Substitutions in a minibinder against a fungal thioredoxin

The target is thioredoxin from Kickxellomycotina, possibly a single domain of the protein: MRFSQRRLYSSKGGQVLEATEANFEKDVLESPVPTVVDFYADWCGPCKMLGPIIEKAVKKDARVNLAKVNVDENLTLASDYKITSLPTVVGFRNGEPVAAFVGMRPPAAVEEFIQSIATDTEK

The starting binder has 92 residues: EDEFEREMREFFEELKKKSPEEKIEFIRREIKELHKEYKDSIDHQAFKQFKFGLAVGLLNGESPKEVYEEFFEMYKNNPDYKRLIELIKKLQ

This is the structural model for those sequences.
């Protein structure tokens, strides 16, 4: 009974999705794979530069997923996590936010952030 | 008064007219229109960030003054926000 459907819940990450108030619980909080959440807006210049960097790093590491949240369409979700400045990137593991950063970061720092989210420090 | 300062003055004039609940609705409408604003100067980008932070703060039950103080602290050393902060202090 406790066996997950292995094909549907592969431990391999690397997925990129748009998250909304409607799917955030299912696709991020209940995800068996750690998820990096990128809070962005179309009017945010630094967000446009950071997004591709995060996406590339997630696909390279592939141990985490990337969920992108457009705050113009999901203001309540941004408010729930107290996102007051963009870009803000939050790492989720087991339904909880475990790390975050605000503002632009160079690719190496983004990669380190993703590695920290992917690594279970509570072994 | 240049165009940016006039835009900010008009924003704060509208905001001040509104009750706390009306401020939240006003800001929600402003946020939905941010992607349509064609101006892309440093000042206008900073102003968009400010409007967004204000929207979130109000939704979380903060007063405008609490949001302004947090915004000033967050950006006090960022030269891109210097003019915006000066104008907020003048116009609020």
């Amino acid at each position: 009974m406790r066996f997950s459907q292995r094909r549907l819940y592969s431990s391999k990450g690397g997925q990129v999705l748009e998250a909304t108030e409607a799917n955030f619980e299912k696709d991020v909080l209940e995800s068996p794979v750690p998820t990096v959440v990128d809070f962005y807006a179309d009017w945010c210049g630094p967000c446009k530069m950071l997004g591709p960097i995060i996406e590339k790093a997630v696909k390279k590491d592939a141990r985490v997923n990337l969920a992108k949240v457009n705050v113009d369409e999901n203001l309540t979700l941004a408010s729930d996590y107290k996102i007051t400045s963009l870009p803000t990137v939050v790492g989720f593991r087991n339904g909880e936010p475990v790390a975050a950063f605000v503002g632009m970061r160079p690719p190496a720092a983004v990669e380190e952030f993703i590695q920290s989210i992917a690594t279970d420090t509570e072994k | 008064e240049d165009e940016f300062e006039r835009e900010m003055r008009e924003f704060f004039e509208e905001l001040k007219k509104k009750s706390p609940e009306e401020k939240i609705e006003f800001i929600r409408r402003e946020i939905k229109e941010l992607h349509k604003e064609y101006k892309d100067s440093i000042d206008h980008q900073a102003f968009k960030q400010f409007k967004f932070g204000l929207a979130v703060g109000l939704l979380n039950g903060e007063s405008p003054k609490e949001v302004y103080e947090e915004f000033f602290e967050m950006y006090k050393n960022n030269p891109d926000y210097k003019r915006l902060i000066e104008l907020i202090k003048k116009l609020q």

The site on the target takes in D42, W43, C44 and G45, then V71, D72, the helical residues L75, T76, A78 and S79, and a loop from K82 to L86. The binder meets it mainly with its third helix, helped by the second and fourth. All structures and outcomes here are computed, and none has been checked by experiment.

Each mutant is compared with the reference, the best design up to that point. Substitutions are always in the binder, and target residues are identified as such.

Q: Is the mutant with F52→Y and V56→G predicted to improve on the starting design?

A: No, it is a large step backward. In the third helix, F52 lies against target W43, V71, L75, A78 and I83 through L86, while V56 covers target S79, I83 and T84. The mutant cannot be placed reliably, so its contacts are unknown. Glycine removes a side chain and tends to destabilize helices, a plausible cause, though the two substitutions are not separated.

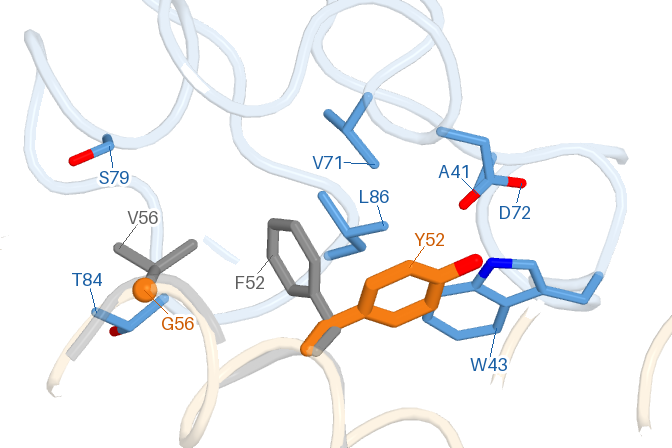
F52→Y and V56→G laid onto the earlier pose near target W43, V71, S79 and T84, with old side chains gray, new ones orange and target residues blue. Each close-up shows one of several predicted models, with close polar atoms joined by dashes; some don't hold up in repeat predictions, and the text doesn't count them.

Q: Do F52→L and L59→Q improve predicted binding?

A: No, they make it worse. Of the broad patch under the phenyl ring, leucine reaches only target V71 and L86. Further along the helix, Q59 keeps target S79 but gives up target L75, and binder N60 loses a hydrogen bond to target S79. Reduced nonpolar coverage is the likely cost.

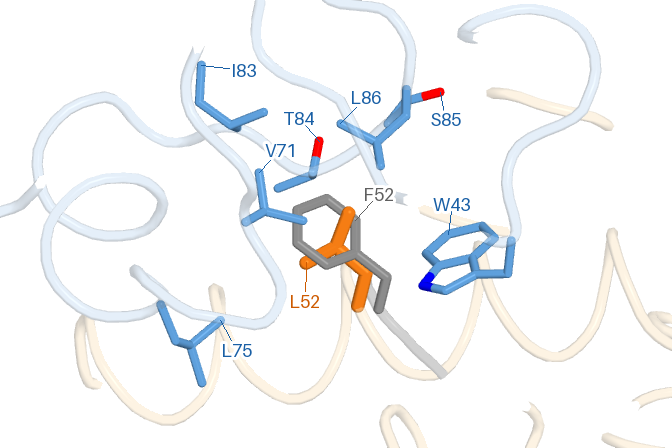
F52→L among target W43, V71, L75 and L86.

Q: Hypothetically, would L34→Y, V56→Q, L59→V and Y75→E make predicted binding worse or better?

A: Worse. Q56 gains hydrogen bonds to target S79 and the backbone of target I83, but the other three positions lose ground. Y34 leaves target W43, the shorter V59 only grazes target S79, and E75 lacks the tyrosine's hydrogen bond to target S85. Binder F52 and A55 also lose target L75. The new polar contacts apparently cannot make up for all this.

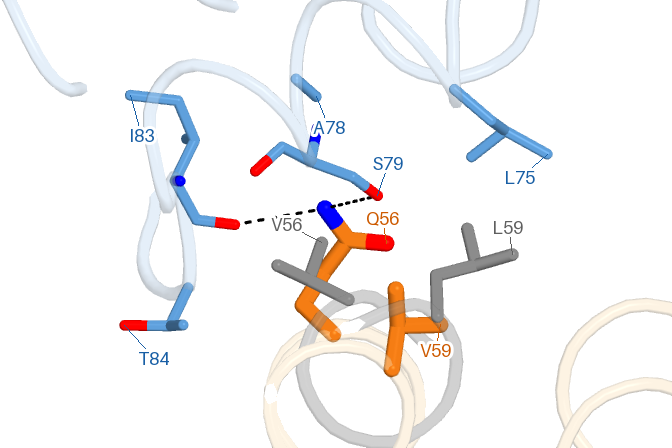
V56→Q and L59→V beside target L75, S79, I83 and T84.

Q: Is the K32→M, V56→A mutant expected to beat the reference?

A: No, it is a step backward. K32, in the second helix, only brushes target D72 and E73, and methionine makes no lasting contact. A56 forms a backbone hydrogen bond to target S79 but no longer covers target I83 and T84, and binder N60 loses both its hydrogen bonds. The smaller side chain at 56 seems the likelier cause.

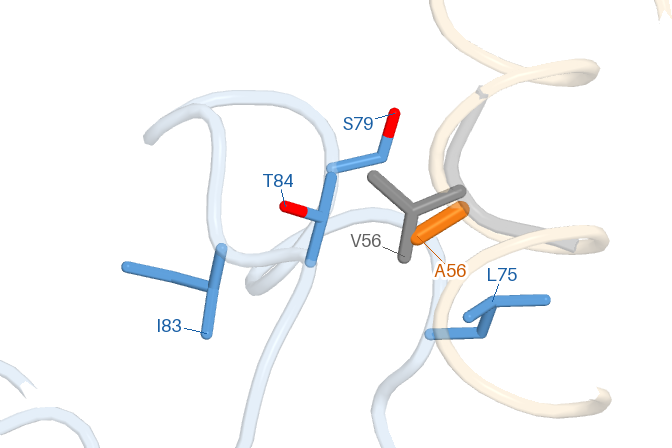
V56→A near target S79, I83 and T84.

Q: Do R28→Q and F52→Y improve modelled binding?

A: Yes, and this mutant becomes the reference. Y52 keeps nearly all the phenylalanine's contacts, and its hydroxyl allows a hydrogen bond to the backbone of target I83. Q28, in the second helix, removes a positive charge and, like the arginine, only skims target L75. Either substitution could supply the gain. Tyrosine evidently fits here, which points to G56 as the trouble in the first mutant.

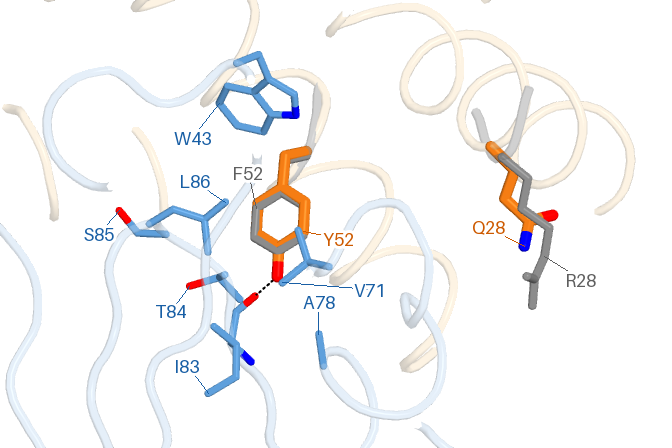
F52→Y and R28→Q, with target W43, V71, I83 and L86.

Q: Would K48→M and M74→R make predicted binding worse or better?

A: Neither better nor worse. M48 rests against target W43 as the lysine does. In the fourth helix, R74 trades the methionine's contact with target S85 for a hydrogen bond to target T84, and binder Q45 gains one to the backbone of target W43. These changes bring no clear net gain, so the reference stays.

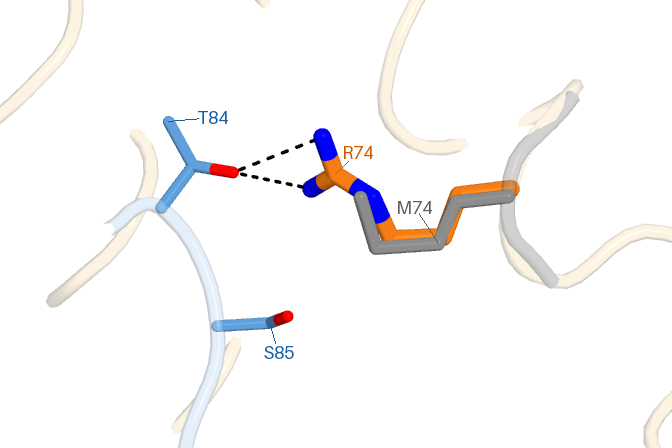
M74→R beside target T84 and S85.

Q: Are K48→M, Y52→F, N60→L and M74→R together predicted to improve on the reference?

A: Yes, an improvement, and all four carry forward along with Q28. F52 covers the same residues as the tyrosine, without its hydrogen bond. L60 replaces the asparagine's hydrogen bonds to target S79 with close contact against target S79 and K82, whose long stem can suit a nonpolar neighbor. M48 stays on target W43, and R74 both bonds to target T84 and touches target S85. Since M48 and R74 are neutral as a pair, the gain probably involves L60, F52 or both.

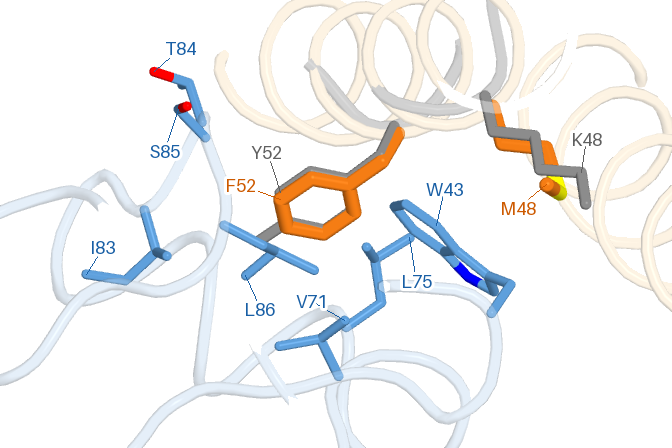
Y52→F and K48→M, with target W43, V71, L75 and L86.

Q: Do L59→Y and L60→I improve predicted binding?

A: No, they make it worse. Y59 hydrogen-bonds to target T76 but leaves target L75, which binder F52 also loses. I60 keeps target S79 and no longer reaches target K82. Isoleucine branches nearer the backbone than leucine, which may explain the shorter reach.

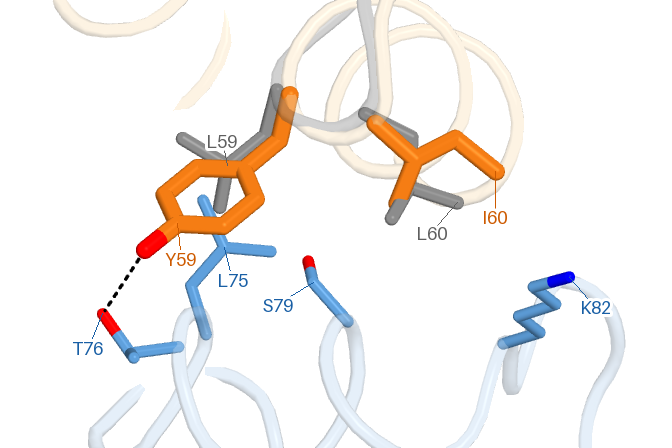
L59→Y and L60→I near target L75, T76, S79 and K82.

Q: Hypothetically, would I24→M, Q45→S, M48→L and Y75→F make modelled binding worse or better?

A: Much worse. Two hydrogen bonds disappear: S45 seems too short to reach the backbone of target W43, and F75 has no hydroxyl to offer target S85. L48 still lies against target W43, and position 24 remains at the fringe of target L75. The lost bonds are the most visible explanation, though neither is tested alone.

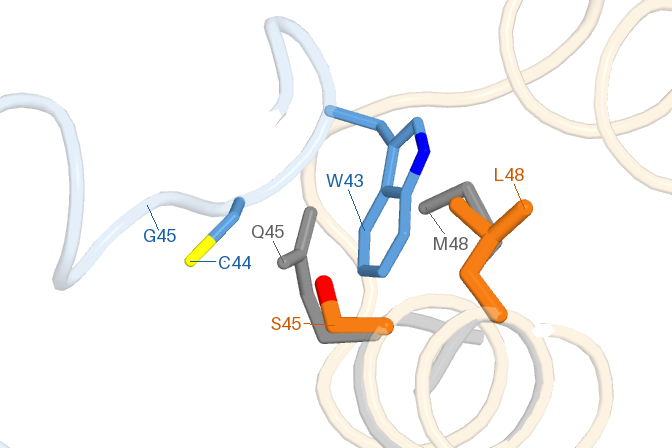
Q45→S and M48→L beside target W43, C44 and G45.

Q: Is the mutant with Q28→I, G53→A, L60→A and E70→K predicted to be an improvement?

A: No, it is a large step backward. A60 loses target K82 and scarcely reaches target S79, while binder V56 slips off target T84. I28 keeps target L75, A53 stays marginal to target T84, and position 70 has no steady contact with either charge. Trimming L60 is the clearest loss, but may not explain so large a drop.

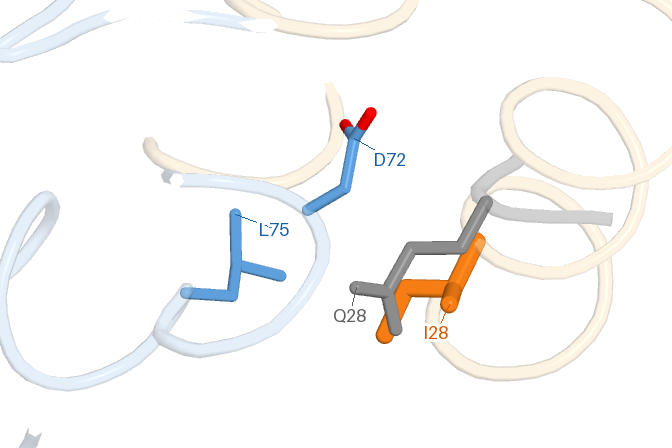
Q28→I near target D72 and L75.

Q: Do G53→V and L59→Q improve computed binding?

A: No, they make it much worse. Locally both gain: V53 now presses against target T84, and Q59 adds a hydrogen bond to target T76 while keeping target L75 and S79. However, binder F52 loses target L75 and S85, and binder Q45 loses its backbone partner. A branched side chain right beside F52 may disturb how the helix sits.

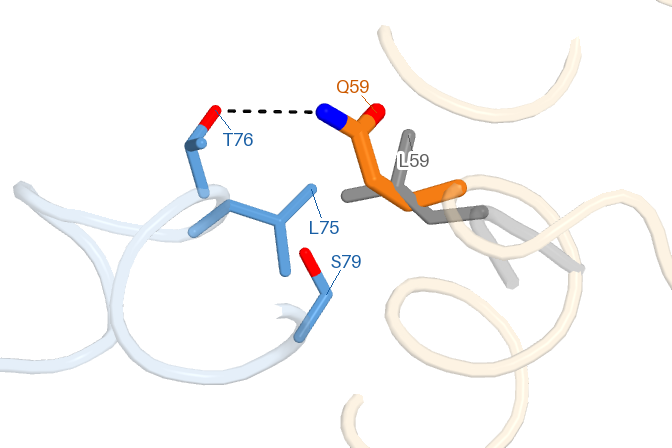
L59→Q beside target L75, T76 and S79.

Q: Would L15→F, L34→I, Y38→H and A46→Y make predicted binding worse or better?

A: Much worse. None of these positions holds a steady target contact in the reference or the mutant. Yet binder I31, H35 and Q45 all let go of target W43. The effect is presumably indirect, through altered packing of the binder's own helices.

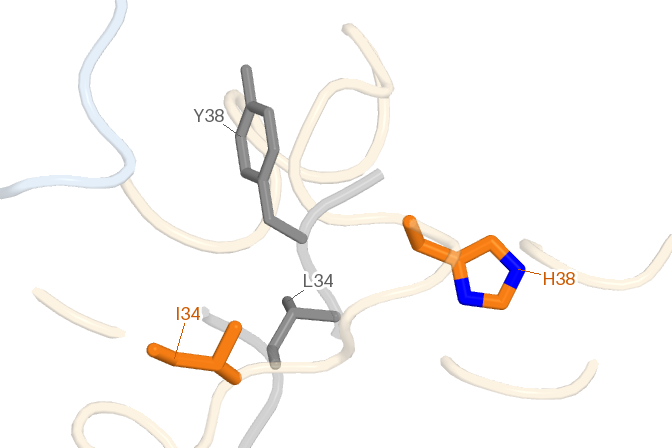
L34→I and Y38→H with the old binder laid onto the new pose, and no target residue near enough to draw.

Q: Is the M48→Q, F52→M mutant expected to improve on the reference?

A: No, it is a step backward. Q48 still meets target W43, but M52 loses target L75 and I83, and binder H35 and Q45 lose their hold on target W43. As with leucine, a non-aromatic side chain at 52 seems to cover this patch less fully than a flat ring.

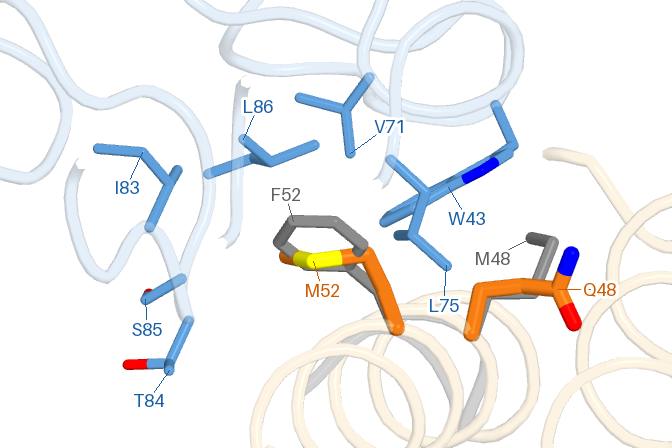
F52→M and M48→Q, with target W43, V71, L75 and I83.

Q: Do I31→L and Q49→F improve predicted binding?

A: No, they make it much worse. L31 keeps the contact with target W43. F49 touches target W43, C44 and L86, but cannot make the glutamine's hydrogen bond to the backbone of target L86, and binder Q45 loses its bond too. Covering a backbone polar group without giving it a partner is often costly, and may be the problem here.

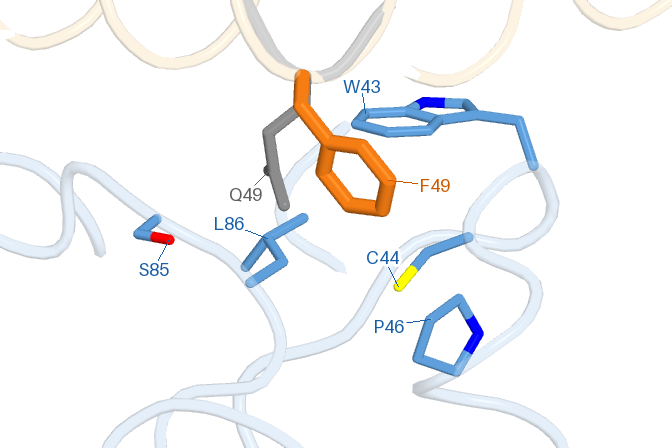
Q49→F among target W43, C44, S85 and L86.

Q: Hypothetically, would Q28→E, Q45→N, V56→L and R74→A make modelled binding worse or better?

A: Much worse. No dependable arrangement of the complex emerges. All four original residues touch the target: Q28 at L75, Q45 at the W43 backbone, V56 at S79 and T84, and R74 at T84 and S85. Shortening two hydrogen-bonding side chains, enlarging another and adding a negative charge could each contribute.

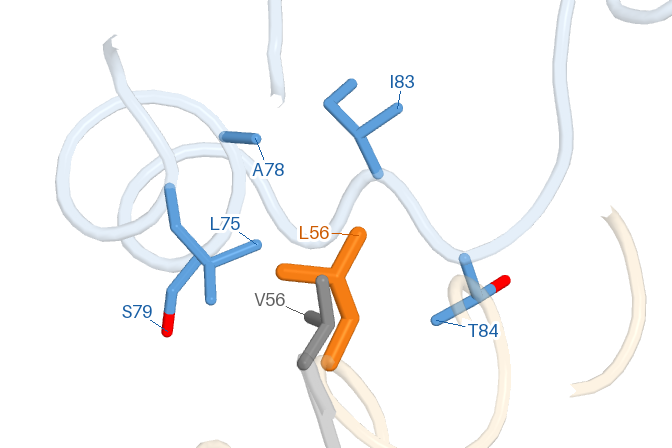
V56→L near target S79, I83 and T84.

Q: Is the mutant with H35→Y, M48→L, L59→K and S63→A predicted to beat the reference?

A: No, it is roughly equal, and is not carried forward. Y35 keeps target W43 and adds a hydrogen bond to the backbone of target D42. L48 also keeps target W43, while K59 shifts from target L75 to T76 and retains target S79. A63, in a loop, makes no lasting contact. Gains and losses may cancel, and leucine at 48 is tolerable in this combination.

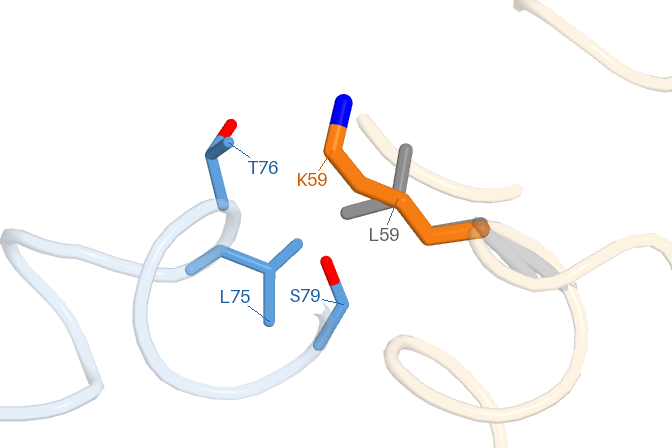
L59→K beside target L75, T76 and S79.

Q: Do H35→Y, M48→G, L59→K and L60→N improve predicted binding?

A: No, they make it worse. Y35 and K59 are shared with the preceding neutral mutant, so suspicion falls on the other two. G48 has almost no contact with target W43, and Y35 now touches only target D42. N60 restores hydrogen bonds to target S79 but loses target K82. Uncovering the tryptophan and giving up L60 are both plausible costs.

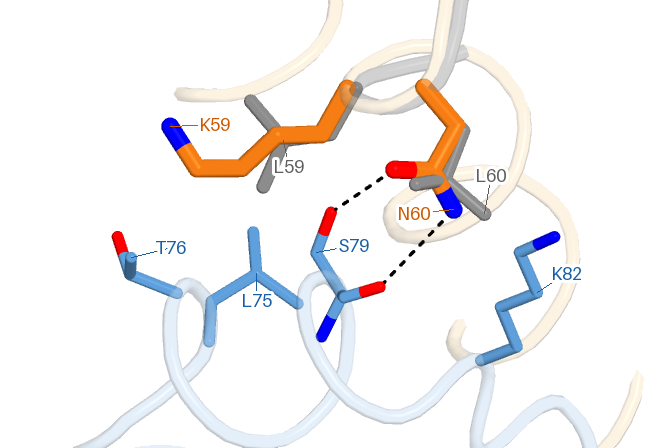
L59→K and L60→N near target T76, S79 and K82.

Q: Would L15→F, A46→I, G53→A and L59→K make computed binding worse or better?

A: Neither better nor worse, so the reference stays. F15 and I46 make no steady target contact, and A53 only grazes target T84. K59 again leaves target L75, this time hydrogen-bonding to target T76 while its stem lies along target S79. This result suggests that F15 and A53 are not, on their own, behind the earlier large drops.

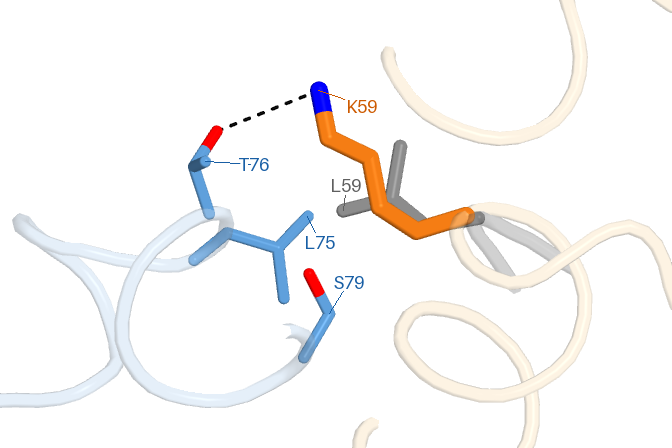
L59→K with target L75, T76 and S79.

Q: Is the Q28→N, E70→D mutant predicted to improve on the reference?

A: No, it is a large step backward. Each side chain shortens by one methylene. N28 nearly loses target L75, position 70 still has no steady contact, and binder Q45 loses its bond to target W43. These changes hardly explain the size of the drop, though asparagine and aspartate are generally poorer helix formers than the residues they replace.

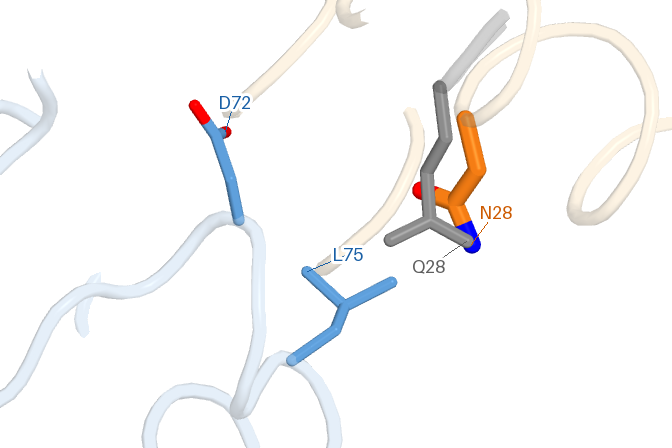
Q28→N near target D72 and L75.

The best design overall carries R28→Q, K48→M, N60→L and M74→R, with phenylalanine back at 52. It is predicted to be far better than the start, and its interface is modelled with confidence.

Its sequence is: EDEFEREMREFFEELKKKSPEEKIEFIQREIKELHKEYKDSIDHQAFMQFKFGLAVGLLLGESPKEVYEEFFERYKNNPDYKRLIELIKKLQ

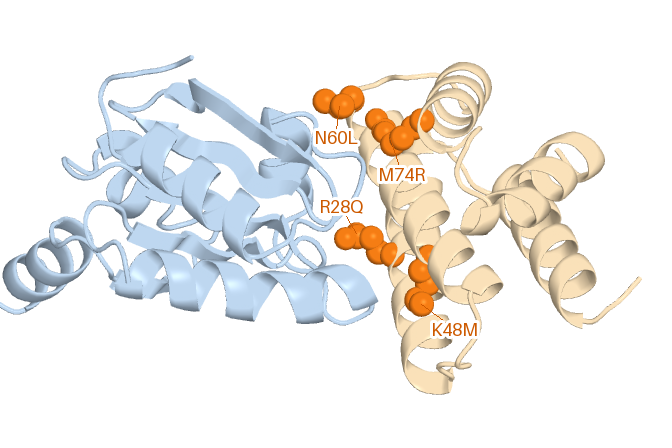
The whole final complex, with the target pale blue, the binder pale orange and side chains that differ from the start as orange spheres.

The predictions favor an aromatic ring at binder position 52, phenylalanine or tyrosine, spread across target W43, V71, L75 and I83 through L86. Along the same helix they favor valine at 56 against target S79 and T84, and leucine at 60 against target S79 and K82. Position 59 takes leucine, or lysine in some combinations. Target W43 is best flanked by binder I31, H35 and a substantial side chain such as methionine at 48.

Around this largely nonpolar center, the favored design keeps hydrogen bonds from binder Q45 and Q49 to the backbones of target W43 and L86, and from binder R74 and Y75 to target T84 and S85. Binder Q28 sits at the edge, against target L75.

Every mutant changes several residues, so the cautions are inferences. The predictions argue against losing the ring at 52, replacing V56 or L60, putting valine at 53 or glycine at 48, and shortening or removing the hydrogen-bonding side chains. An extra hydrogen bond does not reliably repay lost packing, and substitutions away from the interface can still unsettle it.